Mutating a nanobody against a Brassicaceae disease resistance protein

The target is a disease resistance protein from Brassicaceae: MRSCKKLRVIPTNIDLASLEEVHVSYCSQLKTFPEFSSNIWYLDASNTKIKDVPASVVGRWSRCRGLDIGSKSLKRITNVPLSVTKLDLINSDLKRFPECITGLPQLEYLIIENCTKIVSIPVLPPSLKSLNANNCLSLKTVHCSFHSTSV

The starting binder is a nanobody, numbered sequentially along its chain: QVQLVESGGGLVQAGGSLRLSCAVSGRIKLGYAIGWFRQAPGKEREFVAGILWFWDYTYVADSAKGRFTISRDNAKNSVYLQMDSLKPEDTALYYCAAGYFDSRRGRYLPERFDYWGQGTQVTVSS

Here is the predicted structure of the unmutated complex.
Amino acid sequence: MRSCKKLRVIPTNIDLASLEEVHVSYCSQLKTFPEFSSNIWYLDASNTKIKDVPASVVGRWSRCRGLDIGSKSLKRITNVPLSVTKLDLINSDLKRFPECITGLPQLEYLIIENCTKIVSIPVLPPSLKSLNANNCLSLKTVHCSFHSTSV
Amino acid sequence: QVQLVESGGGLVQAGGSLRLSCAVSGRIKLGYAIGWFRQAPGKEREFVAGILWFWDYTYVADSAKGRFTISRDNAKNSVYLQMDSLKPEDTALYYCAAGYFDSRRGRYLPERFDYWGQGTQVTVSS
């Protein structure tokens, strides 16, 4: 469903339970989060009208590893599946850093490039290996923590 | 916007080796694969090998399995196709491409790849 500029609602009469990947990038009228399957490992819903991740996917999407959802319509994120290791929120209109991200136990890569309204980044999960906060024009504070490498 | 520049093609005798390089620049999405496709004269473009850029999954087509290896160099933002035990039937124009692929079915469709390089010629003499 790539570049589906007129799609607003995903059809409900299709059996998509075996889907593992969903690509709806640049479906610029899409407002409905694509909750097709519990087997999703990767979603690209970037540049859509989706405004948040529904709480229902947190428990259902236990295999989701990668999530690309950045868009100018995305002003907050209240839920992310706990299995996510790579999260891309590029070009989002987030006013504050999403607190649900700080609790992601397996998060390794976070991209918030061009999220121009975020002022501070809290202490991020210890699993994080890479942060891209390029062009976060309002960013003033990045909190970090040290842990000694002891058993 | 992703840009792809292939290099390393040339003429080699059967049984020889070549290494193709694909220099990758621009914004790569988390689900993007970098794939090598080839097209011989009068034939359709076919998948050779691919790698998920962020996930280190690699796939090699059956025709190249055991002979070709795909890898990534993070420092150079490059993908390599090491081609060993080359045969005359490997002669083709080799393209680097970026896009999505069906990792579960092992199928790569050219129409799912959004960005393409210009190609580099590989010629294997008998």
């Amino acid at each position: 469903m790539r570049s589906c500029k007129k799609l607003r609602v995903i059809p409900t009469n299709i059996d998509l339970a075996s889907l593992e990947e969903v690509h709806v990038s640049y479906c610029s009228q899409l407002k409905t989060f694509p909750e097709f399957s519990s087997n999703i490992w990767y979603l690209d819903a970037s540049n859509t009208k989706i405004k948040d991740v529904p709480a229902s996917v947190v428990g259902r999407w236990s295999r989701c590893r990668g999530l690309d959802i950045g868009s100018k319509s995305l002003k907050r994120i209240t839920n992310v599946p706990l299995s996510v290791t790579k999260l891309d929120l590029i070009n989002s209109d987030l006013k504050r850093f999403p607190e649900c991200i700080t609790g992601l136990p397996q998060l390794e890569y976070l991209i918030i490039e061009n999220c121009t309204k975020i002022v501070s980044i809290p202490v991020l999960p210890p699993s994080l290996k890479s942060l891209n906060a390029n062009n976060c024009l309002s960013l003033k504070t990045v909190h970090c923590s040290f842990h000694s490498t002891s058993v | 916007q992703v840009q792809l520049v292939e290099s390393g093609g040339g003429l080699v005798q059967a049984g020889g080796s070549l290494r193709l390089s694909c220099a990758v620049s621009g914004r790569i999405k988390l689900g993007y694969a970098i794939g090598w496709f080839r097209q011989a004269p009068g034939k359709e473009r076919e998948f050779v090998a691919g790698i998920l850029w962020f996930w280190d999954y690699t796939y090699v087509a059956d025709s190249a399995k055991g002979r070709f290896t795909i890898s990534r160099d993070n420092a150079k933002n490059s993908v390599y196709l090491q081609m060993d035990s080359l045969k005359p039937e490997d002669t083709a124009l080799y393209y680097c491409a970026a896009g999505y692929f069906d990792s579960r079915r092992g199928r790569y469709l050219p129409e799912r790849f959004d960005y393409w390089g210009q190609g580099t010629q590989v010629t294997v003499s008998s």

Every structure and binding effect here is a computational prediction, and none has been measured.

1. Binding to the target under D114S is predicted to be roughly preserved. The binder's D114, in CDR3, forms a salt bridge with target R2, whereas serine makes no lasting contact. Binder L30 also loses touch with target L87. The salt bridge seems to contribute little, and the starting design remains the parent sequence.

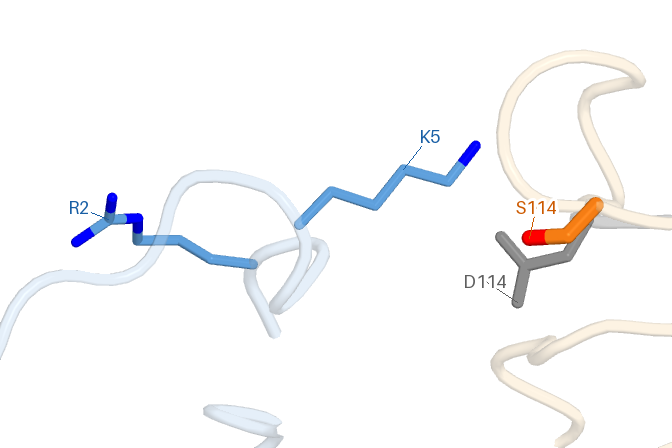
D114S near target R2 and K5, with the old side chain gray, the new one orange and target residues blue. Each close-up shows one of several predicted models, with close polar atoms joined by dashes; some don't hold up in repeat predictions, and the text doesn't count them.

2. When introduced into this binder, A33S/L109D improves predicted binding. Neither position 33 in CDR1 nor 109 in CDR3 steadily touches the target, before or after. Elsewhere, binder R27 gains a salt bridge with target D68, while binder S103 loses its hydrogen bond to target E21. The benefit may be indirect and cannot be assigned to either mutation alone. Both enter the parent sequence.

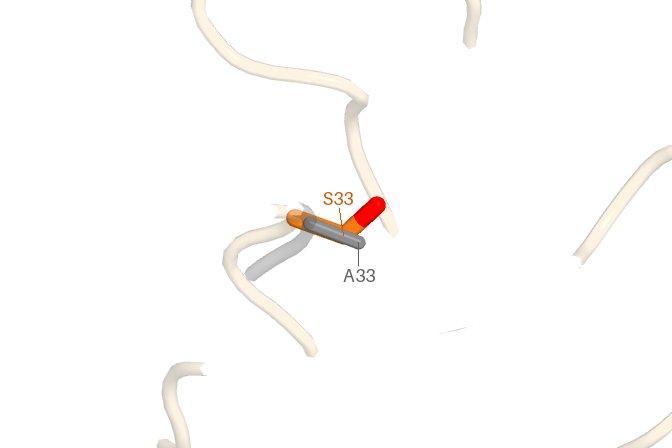
A33S, with no target residue close enough to draw.

3. As for L52P, the binder is predicted to end up binding far worse. Its L52, in CDR2, rests against target W41; with proline, no reliable complex emerges. Losing that hydrophobic contact probably hurts, and proline may also distort the backbone. Leucine stays.

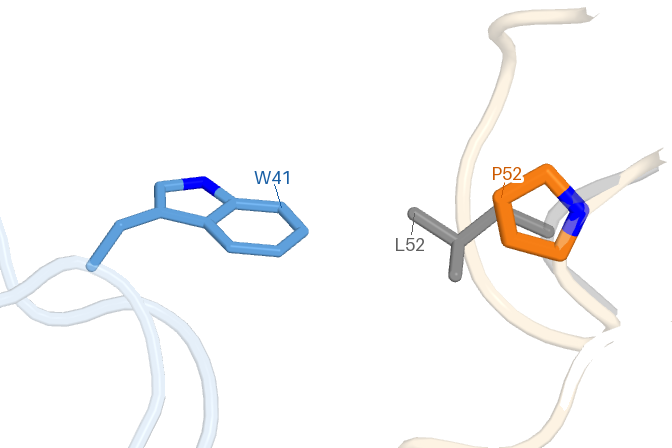
L52P beside target W41.

4. Where L30F/R105K is made, modelled affinity is about preserved. Binder L30, in CDR1, nestles among target Y42, D68, K86, L87 and D88. The pose shifts, and phenylalanine trades target Y42 and D68 for Y109 and I111, while binder R27 loses its bridge to target D68. CDR3 position 105 has no steady contact either way. The new hydrophobic contacts may offset the losses, but neither mutation is kept.

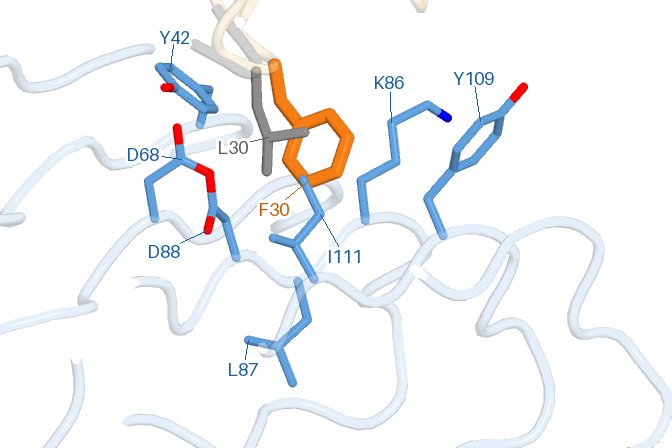
L30F among target Y42, D68, K86, L87, D88, Y109 and I111.

5. In this binder, G31A/F54G sharply reduces predicted binding. In the parent sequence, G31 of CDR1 makes a backbone hydrogen bond to target Y42, and F54 of CDR2 lies against target K86 and Y109. The variant cannot be placed with confidence. An added methyl could crowd the backbone contact, and glycine removes an aromatic surface, so either mutation might be responsible. Both are dropped.

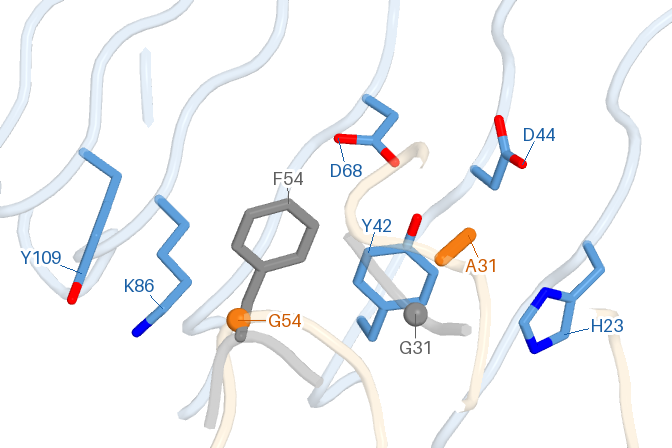
G31A/F54G with target H23, Y42, D44, D68, K86 and Y109.

6. Binding under L30N/R104Y is predicted to be severely impaired. Binder L30 sits in the patch around target Y42 and L87, while R104 in CDR3 only grazes target E20. The variant has no dependable bound arrangement. A polar amide plausibly suits the leucine's site poorly, though the tyrosine could also contribute. The parent sequence stands.

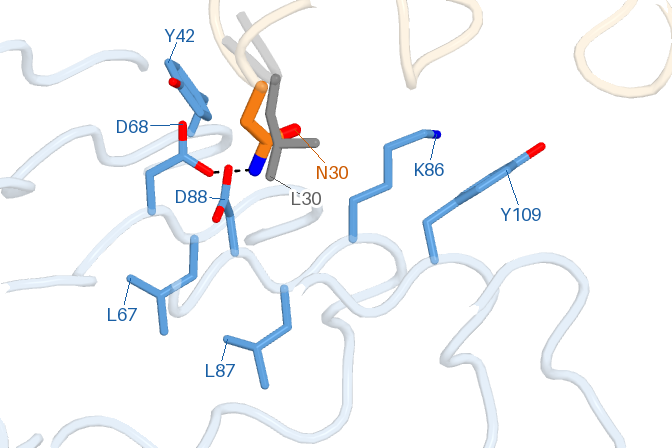
L30N among target Y42, D68, K86, L87 and D88.

7. When introduced into this binder, L30D/R105L greatly impairs computed binding. Binder R105 has no steady contact to lose, but aspartate at 30 would put a negative charge where leucine meets target D68 and D88. Repulsion is a reasonable guess, although the mutations come together and yield no trustworthy structure. Neither is carried forward.

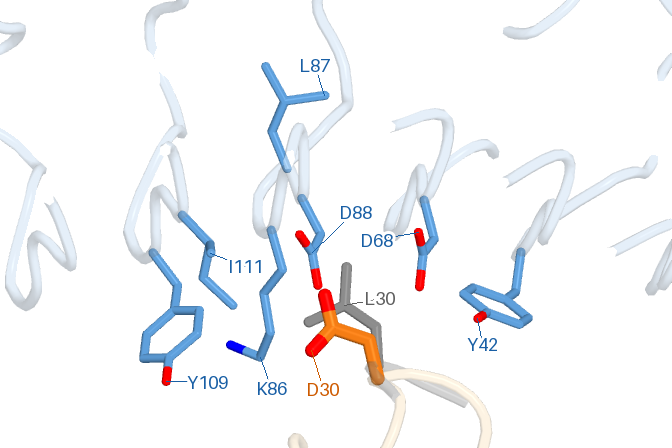
L30D laid onto the earlier design's pose, near target Y42, D68, K86, L87 and D88.

8. As for R112K/D114S, the binder is expected to end up binding better. In CDR3, R112 only brushes target H23, and D114 no longer holds a steady contact in this parent sequence. Neither replacement engages the target, so the contacts do not explain the gain. D114S alone is about neutral in trial 1, but in a different background. Both mutations join the parent sequence.

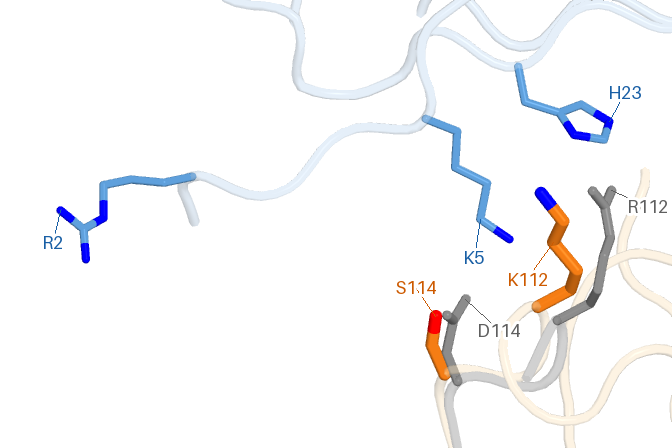
R112K/D114S with target R2, K5 and H23.

9. Where L30I/Y100A is made, predicted affinity falls steeply. Besides its side-chain contacts, binder L30 makes a backbone hydrogen bond to target D68. Y100, in CDR3, leans on target H23 and Y42 and hydrogen-bonds to D44. No convincing complex remains. Isoleucine branches nearer the backbone and alanine lacks the ring and hydroxyl, so either could spoil the fit. Both are discarded.

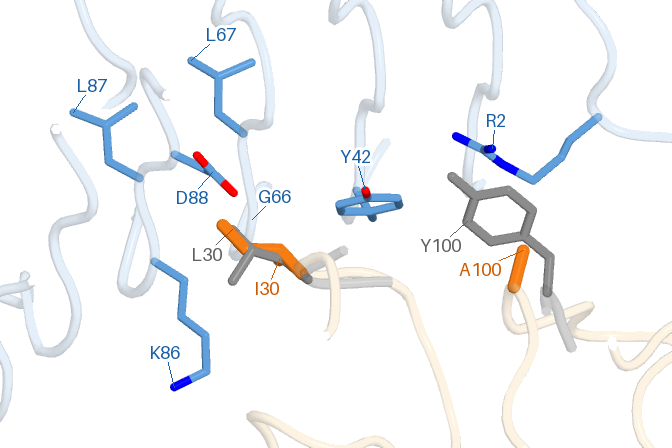
L30I/Y100A with target R2, Y42, K86, L87 and D88.

10. In this binder, L30M strongly reduces modelled binding. Leucine's contacts with target Y42, D68 and K86 through D88 give way to an uncertain placement. Here position 30 is tested alone. Methionine is also hydrophobic, so the site apparently depends on shape too, perhaps disfavoring a flexible, unbranched chain. Leucine is retained.

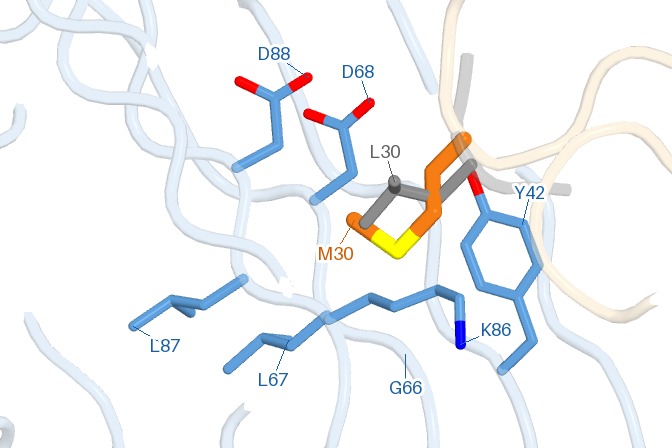
L30M among target Y42, D68, K86, L87 and D88.

11. Binding under L30Q is computed to be heavily impaired. Leucine fills the site between target Y42 and L87, but the glutamine variant finds no reliable seat. Glutamine is flexible and polar, and shielding its amide from water may be costly. The parent sequence is unchanged.

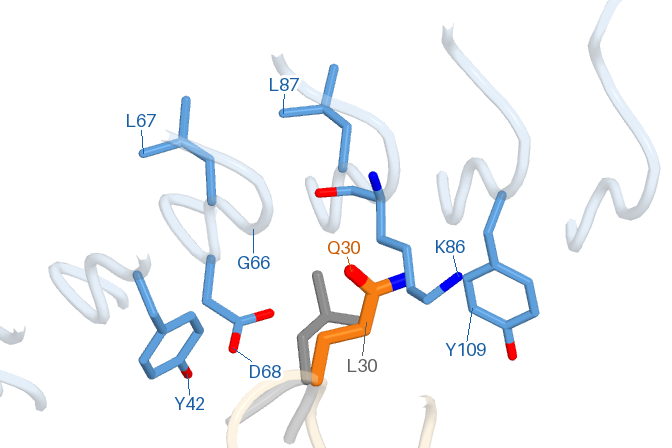
L30Q laid onto the earlier design's pose, near target Y42, D68, K86 and L87.

12. When introduced into this binder, F113Y improves predicted binding. Neither ring at this CDR3 position steadily touches the target. Elsewhere in the loop, however, binder F101 now meets target W41 and binder S103 settles against target E20, although binder D102 comes near the like-charged target E21. The added hydroxyl may help by reshaping the loop. F113Y enters the parent sequence.

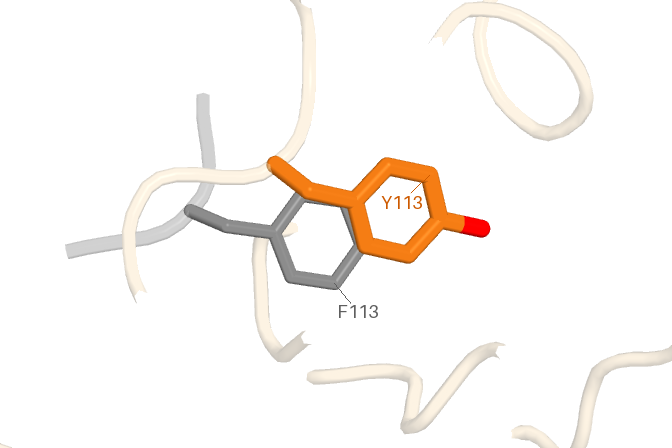
F113Y, with no target residue near enough to draw.

13. As for L30T/S103N, the binder is predicted to end up binding much worse. Binder L30 contacts target D68 and K86 through D88, while S103 in CDR3 hydrogen-bonds to target E20 and E21. The variant's position on the target is unresolved. Threonine may underfill the leucine's site, or asparagine may disrupt the serine's bonds. Neither is kept.

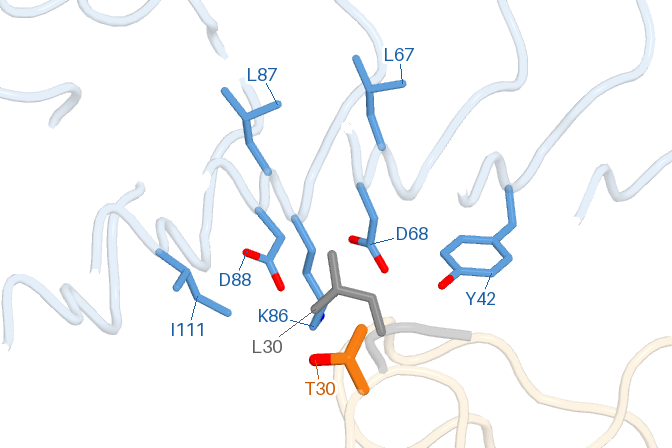
L30T among target Y42, D68, K86, L87 and D88.

14. Where W55F is made, this binder's computed affinity slips. Its W55, in CDR2, spans target W41, R65, G66 and K86. Phenylalanine loses G66 while keeping the others, suggesting that the larger indole covers this surface better. Tryptophan stays.

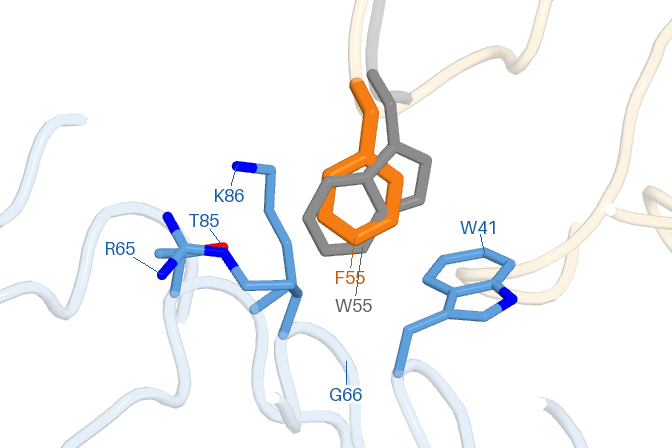
W55F with target W41, R65, G66, T85 and K86.

15. In this binder, K29N/S114E reduces predicted binding. K29, in CDR1, forms a salt bridge with target D44 and hydrogen bonds with target S25 and S46; asparagine manages only a hydrogen bond to D44. Binder position 114 just skims target R2 either way. Losing lysine's charge and reach is the likelier cause, though it is not tested alone. Both mutations are dropped.

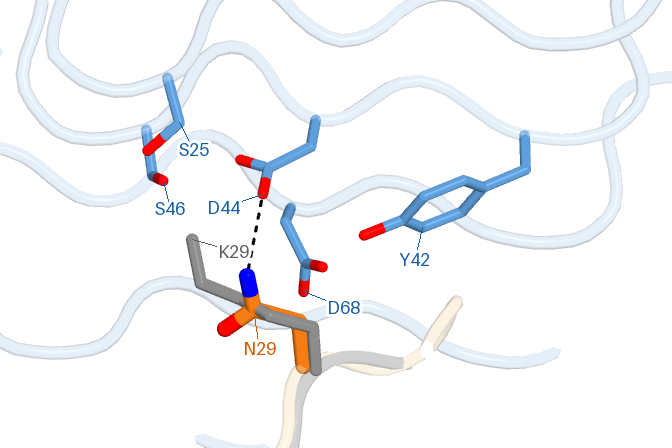
K29N with target S25, Y42, D44, S46 and D68.

16. Binding under L52Y/E111M is predicted to be badly impaired. Binder L52 lies against target W41, whereas E111 in CDR3 hardly reaches target R2. The variant gives no credible complex. Tyrosine may be too bulky beside W41, though a role for methionine cannot be excluded. The parent sequence stands.

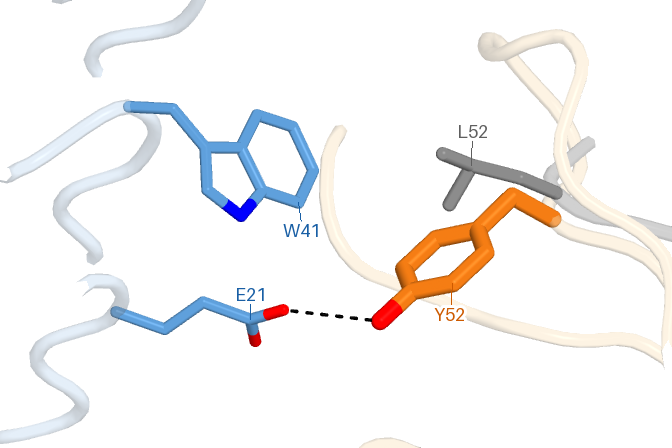
L52Y with target E21 and W41.

The best design overall comes from trial 12 and carries A33S/L109D/R112K/F113Y/D114S: QVQLVESGGGLVQAGGSLRLSCAVSGRIKLGYSIGWFRQAPGKEREFVAGILWFWDYTYVADSAKGRFTISRDNAKNSVYLQMDSLKPEDTALYYCAAGYFDSRRGRYDPEKYSYWGQGTQVTVSS

It is predicted to bind far better than the start, with moderate confidence in the modelled interface. Among its mutated residues, only K112 makes a clear contact, a backbone hydrogen bond to target R2, so the gains appear largely indirect.

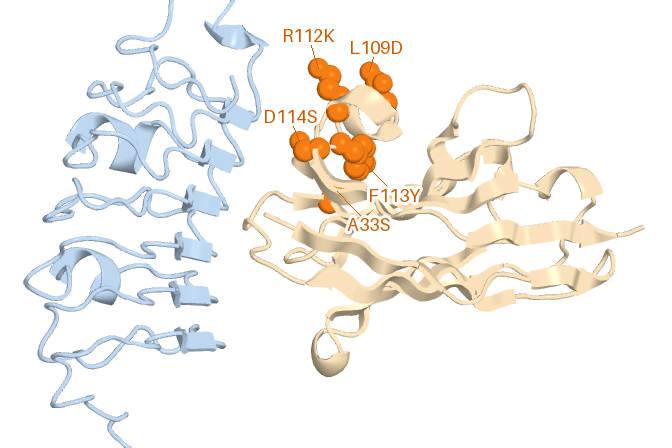
The whole final complex, with the target pale blue, the binder pale orange and side chains that differ from the start as orange spheres.

So what does this target want from a binder? In CDR1, the predictions favor leucine at 30, against target D68 and K86 through D88. Phenylalanine, tested alongside R105K, is the only replacement tried there that is tolerated. Around it, the best design keeps long, positive side chains, R27 for target D88 and K29 for target D44, and a glycine at 31 whose backbone bonds to target Y42.

In CDR2, the predictions favor leucine at 52 and large aromatics at 54 and 55, covering the surface around target W41 and K86. In CDR3, they favor a tyrosine at 100 for target H23, Y42 and D44, an aromatic at 101 for target W41, and a small hydrogen-bonding residue at 103 for target E20 and E21. Several of these preferences rest only on modelled contacts or paired mutations.

The predictions argue against polar, acidic or flexible side chains at binder position 30, proline at 52 and a smaller ring at 55. Less certainly, they disfavor isoleucine at 30, tyrosine at 52, and removing the charge at 29 or the rings at 54 and 100. They favor keeping this core intact and seeking gains at loop positions just outside it.